# Fitting a nanobody to a cysteine-rich repeat protein

A surface that mixes oily side chains with arginines sets a binder two tasks. It must cover the nonpolar groups closely enough to exclude water, and it must offer polar partners to any charges it buries. The target here, a cysteine-rich repeat protein from Sphingomonadales, presents such a mixture across its helices and loops.

Target sequence, possibly one domain of the protein: MSKKMLIMATSAMLLSAAPLAAQNTVREACMPDIRQYCSAELATFSRDKVRACLIKNIKKTSPACQQAAKARRDAERAKKMGS

Starting nanobody: AVQLQASGGGFVQPGGSLRLSCAASGFTIINYISGWFRQAPGKEREFVSAILVDPGRTYYADSVKGRFTISRDNSKNTVYLQMNSLRAEDTATYYCAALPIRPGGPSPSHIYWGQGTQVTVSS

Modelled complex:
């Protein structure tokens, strides 16, 4: 009885959290790390090069950047599975 | 509004020098990575040089290393490109550009472009 209600509420909460600002905040949360580890790639004004560099260096980035990157990955995963 | 004004282009003989200026308004250059790109007729626009104020770093395309120097004057909110030992291959329209590196700006990927300034290197 309470498990069914919690499951439904949890599912709705997960859907709400998944599209949250996590996708837009990756750039904002990670910009200090990008400036530190990926400035050469940033200098070419290429999003793809910056993203590849950030992925390569993710373990060295701040907790805020790692959290934002994980949230974006989880949101993308949840979209695929919800179809 | 963010605006970039490039100037200092002109006609010069091979081996000559020019200094380009990019004056910025509507933002402080320390909050952006600023750079120079160029486009010759029939070619794609290519990267020339960029400057990141914090950390203070400069970047150059291989084709211009040793001949071009990017710099800035924060008090004038202006970026410069000193071009020495100019060659015919440097003939192009030169554009300055800026990309936000701090939160609170427009789209994270939005590049602001100045109007071009023509550089012509010919005998």
């Amino acid at each position: 009885m309470s498990k069914k209600m919690l499951i439904m509420a949890t599912s709705a909460m997960l859907l709400s959290a998944a599209p949250l600002a996590a996708q837009n905040t990756v750039r904002e949360a990670c910009m200090p790390d990008i400036r530190q580890y990926c400035s050469a790639e940033l200098a070419t004004f290429s999003r793809d090069k910056v993203r590849a560099c950030l992925i390569k260096n993710i373990k060295k980035t701040s907790p805020a950047c790692q959290q934002a990157a994980k949230a974006r990955r989880d949101a993308e995963r949840a979209k695929k599975m919800g179809s | 509004a963010v605006q970039l004004q490039a100037s200092g282009g002109g006609f010069v003989q091979p081996g000559g020098s020019l200094r380009l200026s990019c004056a910025a308004s509507g933002f402080t250059i320390i909050n952006y990575i600023s750079g120079w790109f160029r486009q010759a007729p029939g070619k794609e626009r290519e990267f020339v040089s960029a400057i990141l104020v914090d950390p203070g770093r400069t970047y150059y395309a291989d084709s211009v290393k040793g001949r071009f120097t990017i710099s800035r004057d924060n008090s004038k909110n202006t970026v410069y490109l000193q071009m020495n030992s100019l060659r015919a291959e440097d003939t192009a329209t030169y554009y300055c550009a800026a990309l936000p590196i701090r939160p609170g700006g427009p789209s994270p990927s939005h590049i602001y472009w100045g109007q071009g300034t023509q550089v012509t290197v010919s005998s």

None of these binders has been made or tested, and all structures and binding effects are predictions. Numbering runs sequentially along each chain and follows no antibody scheme.

At the start, the binder's I33, F37, A97, L99 and I111 surround the target's loop residue F45. Binder F47, A50, R57 and Y59 meet the helical stretch from target S39 to T44, while binder I101 lies against target M31 and R35. Each round mutates the incumbent, the best design so far, within its binding loops, CDR1 to CDR3.

## Round 1: P100D

Binder P100, in CDR3, only grazes target M31. What happens when aspartate replaces it?

Result: The mutation is expected to enhance affinity greatly, and it enters the incumbent. The backbones of binder D100, R102 and G105 now hydrogen-bond to target R27, and binder L52 replaces I33 against target A43. Removing the proline ring may let the loop wrap around the arginine, with the new negative charge helping to hold it there.

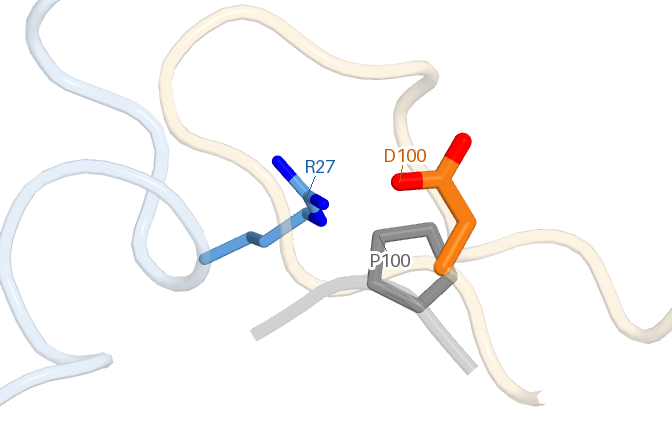
P100D beside target R27, with the old side chain gray, the new one orange and target residues blue. Each close-up shows one of several predicted models, with close polar atoms joined by dashes; the text goes by what most predictions agree on, which may be fewer bonds.

## Round 2: S109G

Farther along CDR3, S109 also hydrogen-bonds to target R27. Can glycine stand in?

Result: By the model, this variant is far less likely to bind, so S109 stays. G109 merely brushes target R27 and M31, and the backbone bonds from binder D100, R102 and G105 disappear. The serine appears to support the whole network, and glycine's flexibility may loosen it further.

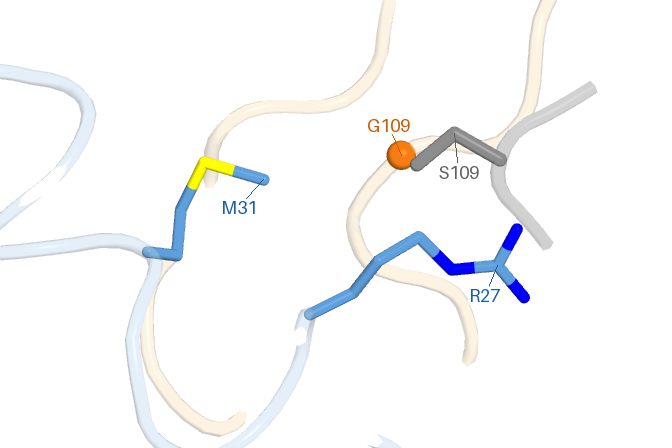
S109G with target R27 and M31.

## Round 3: D100W

Binder D100 bonds to target R27 through its backbone. How does a large aromatic side chain fare here?

Result: A sharp reduction in affinity is expected, and the incumbent keeps D100. No reliable pose emerges, so there are no new contacts to inspect. Losing the negative charge near R27 is a plausible cause, perhaps compounded by bulk.

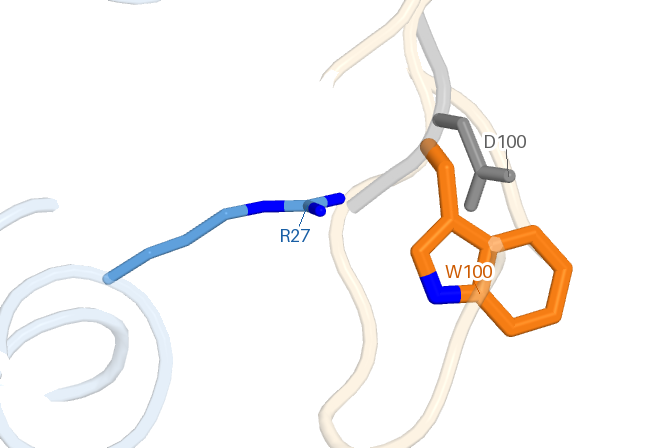
D100W with target R27.

## Round 4: Y59W

In CDR2, Y59 rests on target S39, A40 and A43 and hydrogen-bonds to S39. What does tryptophan do in its place?

Result: Binding is less likely, by the model, and Y59 remains. W59 covers the same residues without the hydrogen bond. Binder F47 and L52 lose target A43, and binder P108 loses target R47, although binder I33 and I101 gain contacts. The larger ring probably disturbs the neighboring packing.

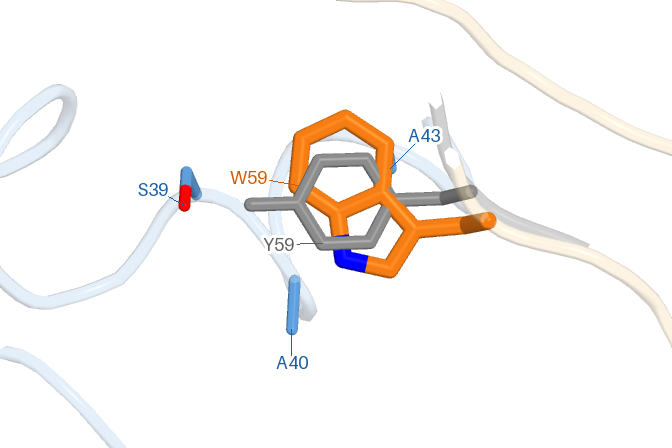
Y59W with target S39, A40 and A43.

## Round 5: P108W

CDR3's P108 lies against target R47. Does this spot suit a tryptophan?

Result: The mutation is expected to reduce affinity and is dropped. W108 reaches target R27, R47 and V50, but binder S109 loses its hydrogen bond to R27. The added packing seems not to repay the disruption of that polar contact.

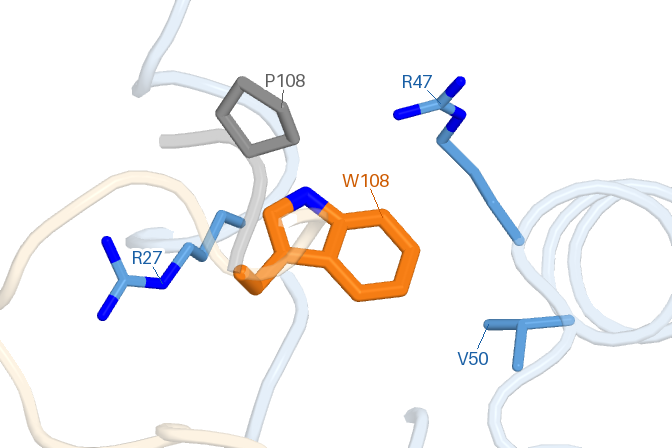
P108W with target R27, R47 and V50.

## Round 6: V53I and I111N

V53 in CDR2 hardly meets target R35, while I111 in CDR3 presses on target F45. What follows from enlarging the first and making the second polar?

Result: The pair is far less likely to bind, by the model, and neither mutation is kept. The complex cannot be placed with confidence. An amide would be a poor substitute for hydrocarbon beside F45, but the two effects are not separated.

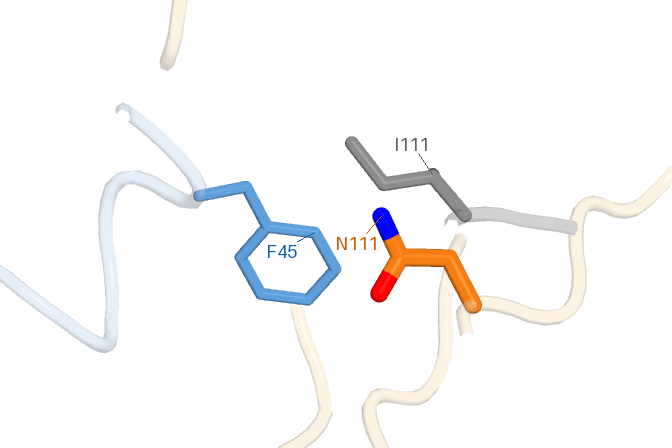
I111N with target F45.

## Round 7: S34N and I111L

S34 in CDR1 sits at the fringe of target F45, the ring that binder I111 contacts. How do asparagine and leucine, respectively, fit these places?

Result: Together they are expected to reduce affinity severely, leaving the incumbent unchanged. The prediction gives no dependable pose. The pocket around F45 may be sensitive to an added amide, to altered branching, or to both.

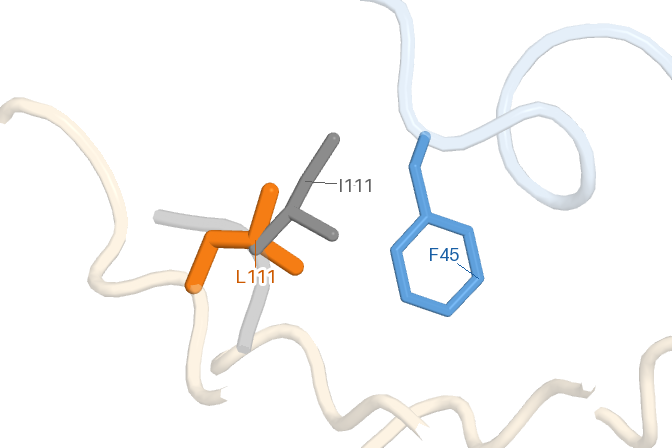
I111L with target F45.

## Round 8: D100A

Alanine has the same backbone groups that binder D100 offers target R27. Is its small, neutral side chain enough?

Result: Binding becomes much less likely, by the model, and D100 stays. No trustworthy pose is found. Since proline, tryptophan and alanine all trail aspartate, the carboxylate itself probably matters, beyond any freedom gained by removing proline.

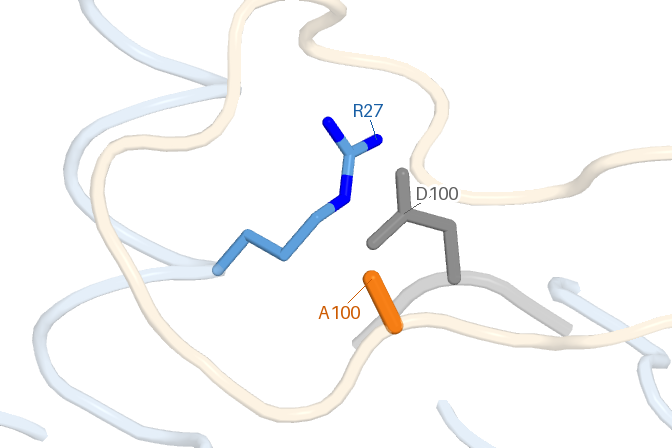
D100A with target R27.

## Round 9: A50I

A50, in CDR2, sits against target A43. What comes of a larger hydrophobic group here?

Result: Isoleucine is expected to reduce affinity greatly, so A50 is retained. The variant's pose is uncertain, but a close meeting of two alanines likely leaves no room for a branched side chain.

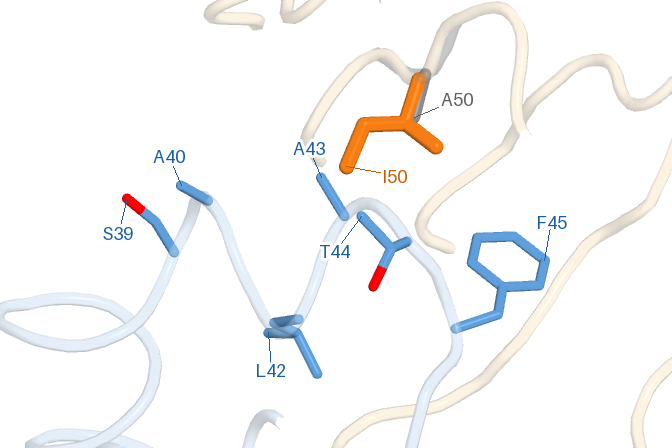
A50I laid onto the earlier design's pose, with target S39, A40, L42, A43, T44 and F45.

## Round 10: R57N

In the incumbent, CDR2's R57 only skims target S39. Does a shorter, uncharged asparagine make a difference?

Result: Expected affinity is about the same, and the incumbent stands. N57 makes no consistent target contact, suggesting that this position contributes little.

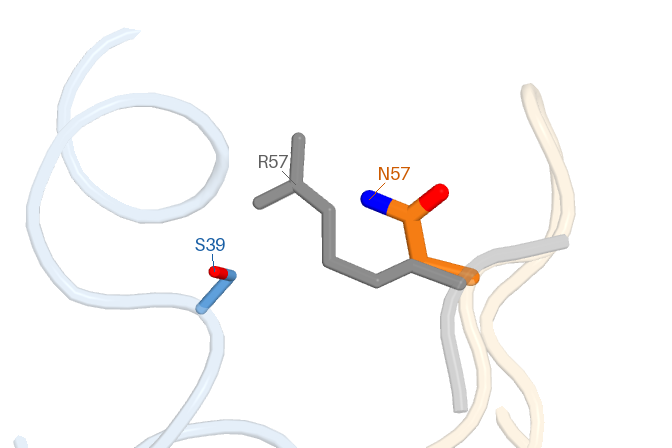
R57N with target S39.

## Round 11: L52I and V53N

In CDR2, L52 contacts target S39 and A43, and V53 lightly touches target R35. What if the leucine becomes isoleucine and the valine asparagine?

Result: The variant is about as likely to bind, by the model, and is not adopted. I52 keeps S39 but loses A43, while N53 has no lasting contact. The lost contacts appear minor, unless the mutations offset each other.

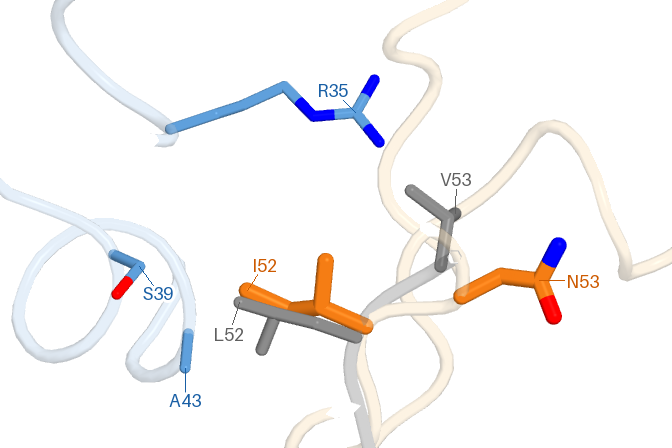
L52I and V53N with target R35, S39 and A43.

## Round 12: S34M and L52F

Binder S34 borders target F45, and binder L52 leans on target S39 and A43. How do larger nonpolar residues fare at both positions?

Result: The pair is expected to enhance affinity, and both mutations join the incumbent. M34 still only grazes F45, whereas F52 spans target R35, S39, L42 and A43. Binder S107 also picks up target T25. The ring's wider coverage is a plausible explanation, though neither mutation is tried alone.

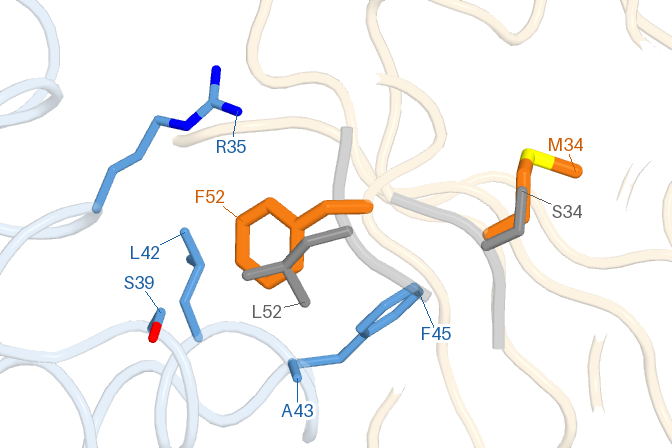
L52F and S34M with target R35, S39, L42, A43 and F45.

## Round 13: A98L and I111L

Within CDR3, A98 scarcely reaches target F45, while I111 lies directly against it. What does leucine at each position bring?

Result: By the model, the variant is less likely to bind, and it is set aside. Contacts with F45 look much as before, but others shift. Binder R57 and I101 gain some, while binder F52, L99 and G104 lose target R35, L42 and E28, respectively. These exchanges do not clearly explain the decline.

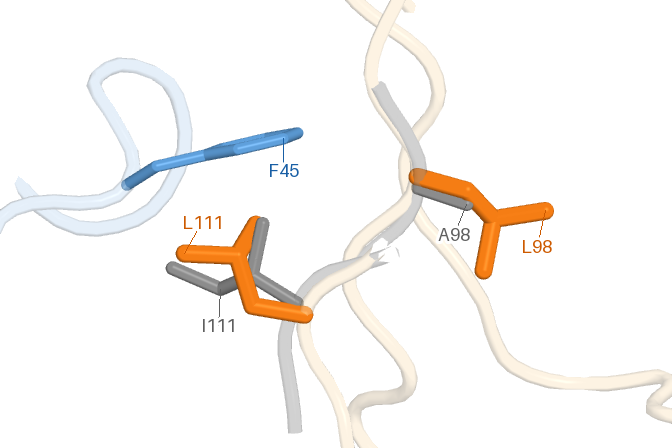
I111L and A98L with target F45.

## Round 14: R102Q and G105W

R102 and G105 in CDR3 both hydrogen-bond to target R27 through their backbones. How does the loop respond to glutamine and tryptophan?

Result: A large reduction in affinity is expected, so neither is carried forward. W105 lies against target I34, V50, R51 and L54, but Q102 hardly touches R27. Binder D100 loses both the backbone bond and the salt bridge it makes to R27 in the incumbent. The loop apparently trades its polar network for a less useful, largely oily patch.

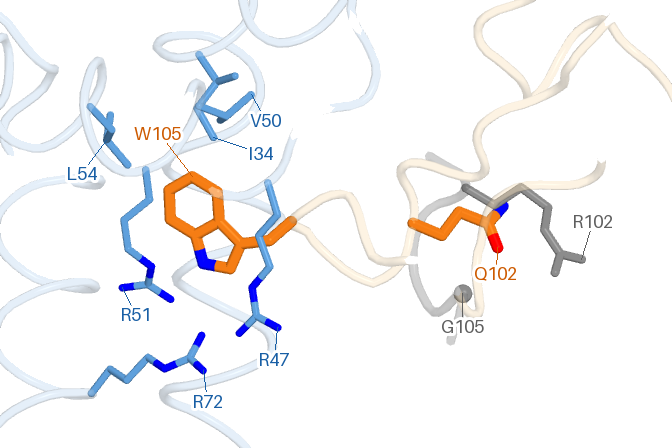
G105W and R102Q, with the old binder laid onto the new pose beside target I34, R47, V50, R51, L54 and R72.

## Round 15: Y59F

Binder Y59 covers target S39, A40 and A43 and hydrogen-bonds to S39. What is its hydroxyl worth?

Result: Little change in affinity is expected, and the incumbent retains Y59. F59 preserves the packing, binder R57 gains a bond to S39, and binder S107 loses target T25. The hydroxyl seems dispensable, which points to ring size as the difficulty with Y59W.

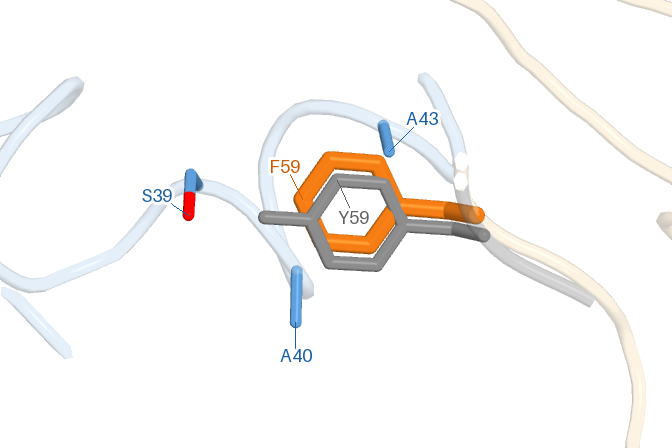
Y59F with target S39, A40 and A43.

## Round 16: D100G and S109G

Binder D100 holds target R27 by a salt bridge and a backbone bond, and binder S109 adds a hydrogen bond. What happens with glycine at both?

Result: Binding is far less likely, by the model, and both mutations are discarded. G100 has no stable contact and G109 only brushes R27. Binder R102 also lets go of R27, and binder F52 and D54 lose contacts with target R35. A loosened CDR3 may unsettle CDR2 as well.

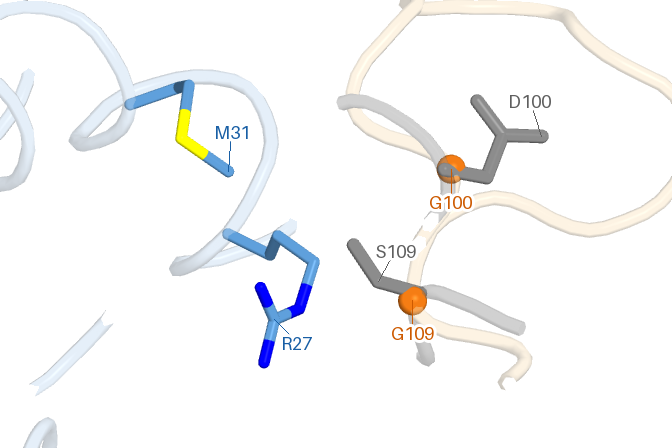
S109G and D100G with target R27 and M31.

## Round 17: P55T

CDR2's P55 makes only glancing contact with target R35. Does exchanging it for threonine matter?

Result: The mutation is expected to enhance affinity and becomes part of the incumbent. T55 itself remains marginal, but neighboring D54 swaps its backbone bond to R35 for a salt bridge. Releasing proline's constraint may let that carboxylate turn toward the arginine.

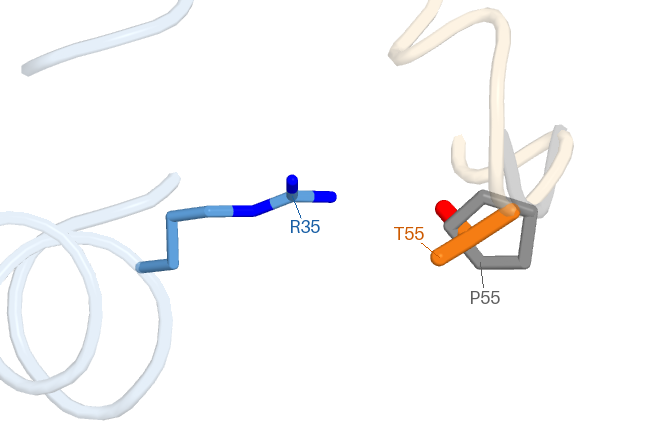
P55T with target R35.

## Round 18: F52Y

Binder F52 stretches across target R35, S39, L42 and A43. What does adding a hydroxyl do?

Result: By the model, binding is about equally likely, so F52 stays. Y52 hydrogen-bonds to the backbone of S39 and gives up A43, which binder I33 now contacts. The new bond may simply balance the cost of taking the hydroxyl out of water.

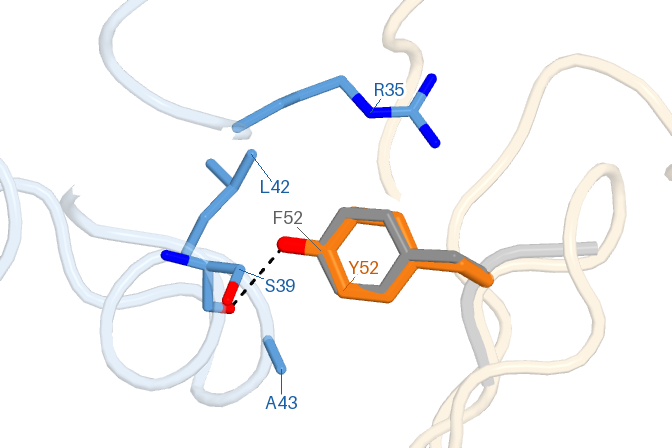
F52Y with target R35, S39, L42 and A43.

## Round 19: A50L and P106S

A50 in CDR2 meets target A43, and the backbone of P106 in CDR3 bonds to target R27. How do leucine and serine fare in their places?

Result: The pair is expected to reduce affinity steeply, and the incumbent holds. No pose is predicted with confidence. Crowding at position 50 would agree with A50I, though losing the proline could also relax the loop around R27.

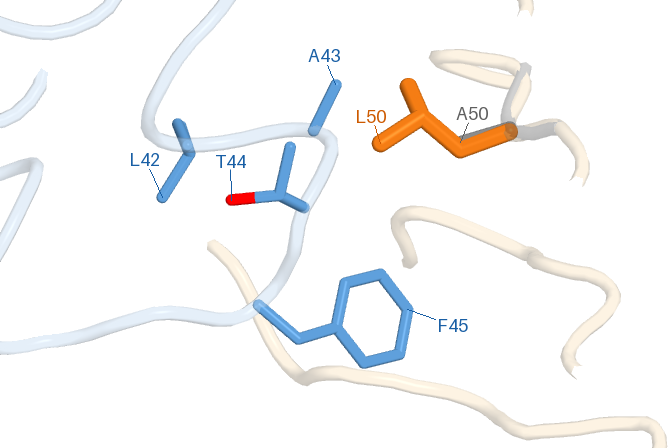
A50L laid onto the earlier design's pose, with target L42, A43, T44 and F45.

## The best design and what the target wants

The top-ranked design carries S34M, L52F, P55T and P100D. It has a confidently predicted interface and is far more likely to bind than the start, by the model.

Final sequence: AVQLQASGGGFVQPGGSLRLSCAASGFTIINYIMGWFRQAPGKEREFVSAIFVDTGRTYYADSVKGRFTISRDNSKNTVYLQMNSLRAEDTATYYCAALDIRPGGPSPSHIYWGQGTQVTVSS

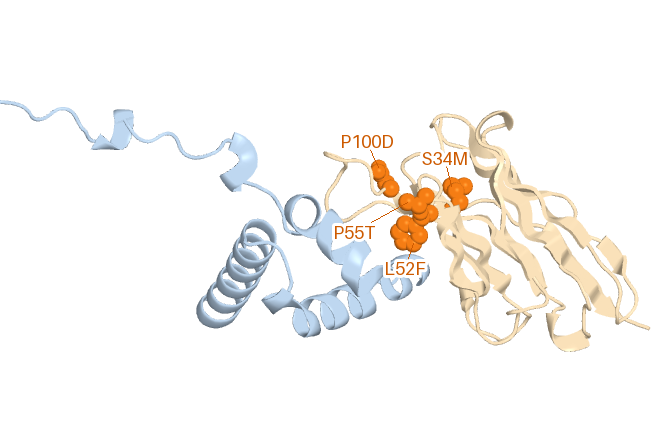
The whole final complex, with the target pale blue, the binder pale orange and side chains that differ from the start as orange spheres.

The predictions favor a polar cradle for target R27, built from aspartate at binder position 100, serine at 109 and the CDR3 backbone between them. They also favor a hydrophobic pocket for target F45, lined by binder I33, F37, A97, L99 and I111. Isoleucine is the safest choice at 111, although it is only ever mutated alongside another residue.

Along the target helix, the preference is for a small alanine at binder position 50 and phenylalanine or tyrosine at 52 and 59, with the ring at 52 assessed only in the company of M34. Threonine is favored over proline at 55, apparently letting binder D54 pair with target R35. Binder positions 53 and 57 look more permissive.

The predictions argue against bulk at 50, tryptophan at 59, and glycine or tryptophan substitutions that disturb the cradle around target R27, even when they add contacts elsewhere.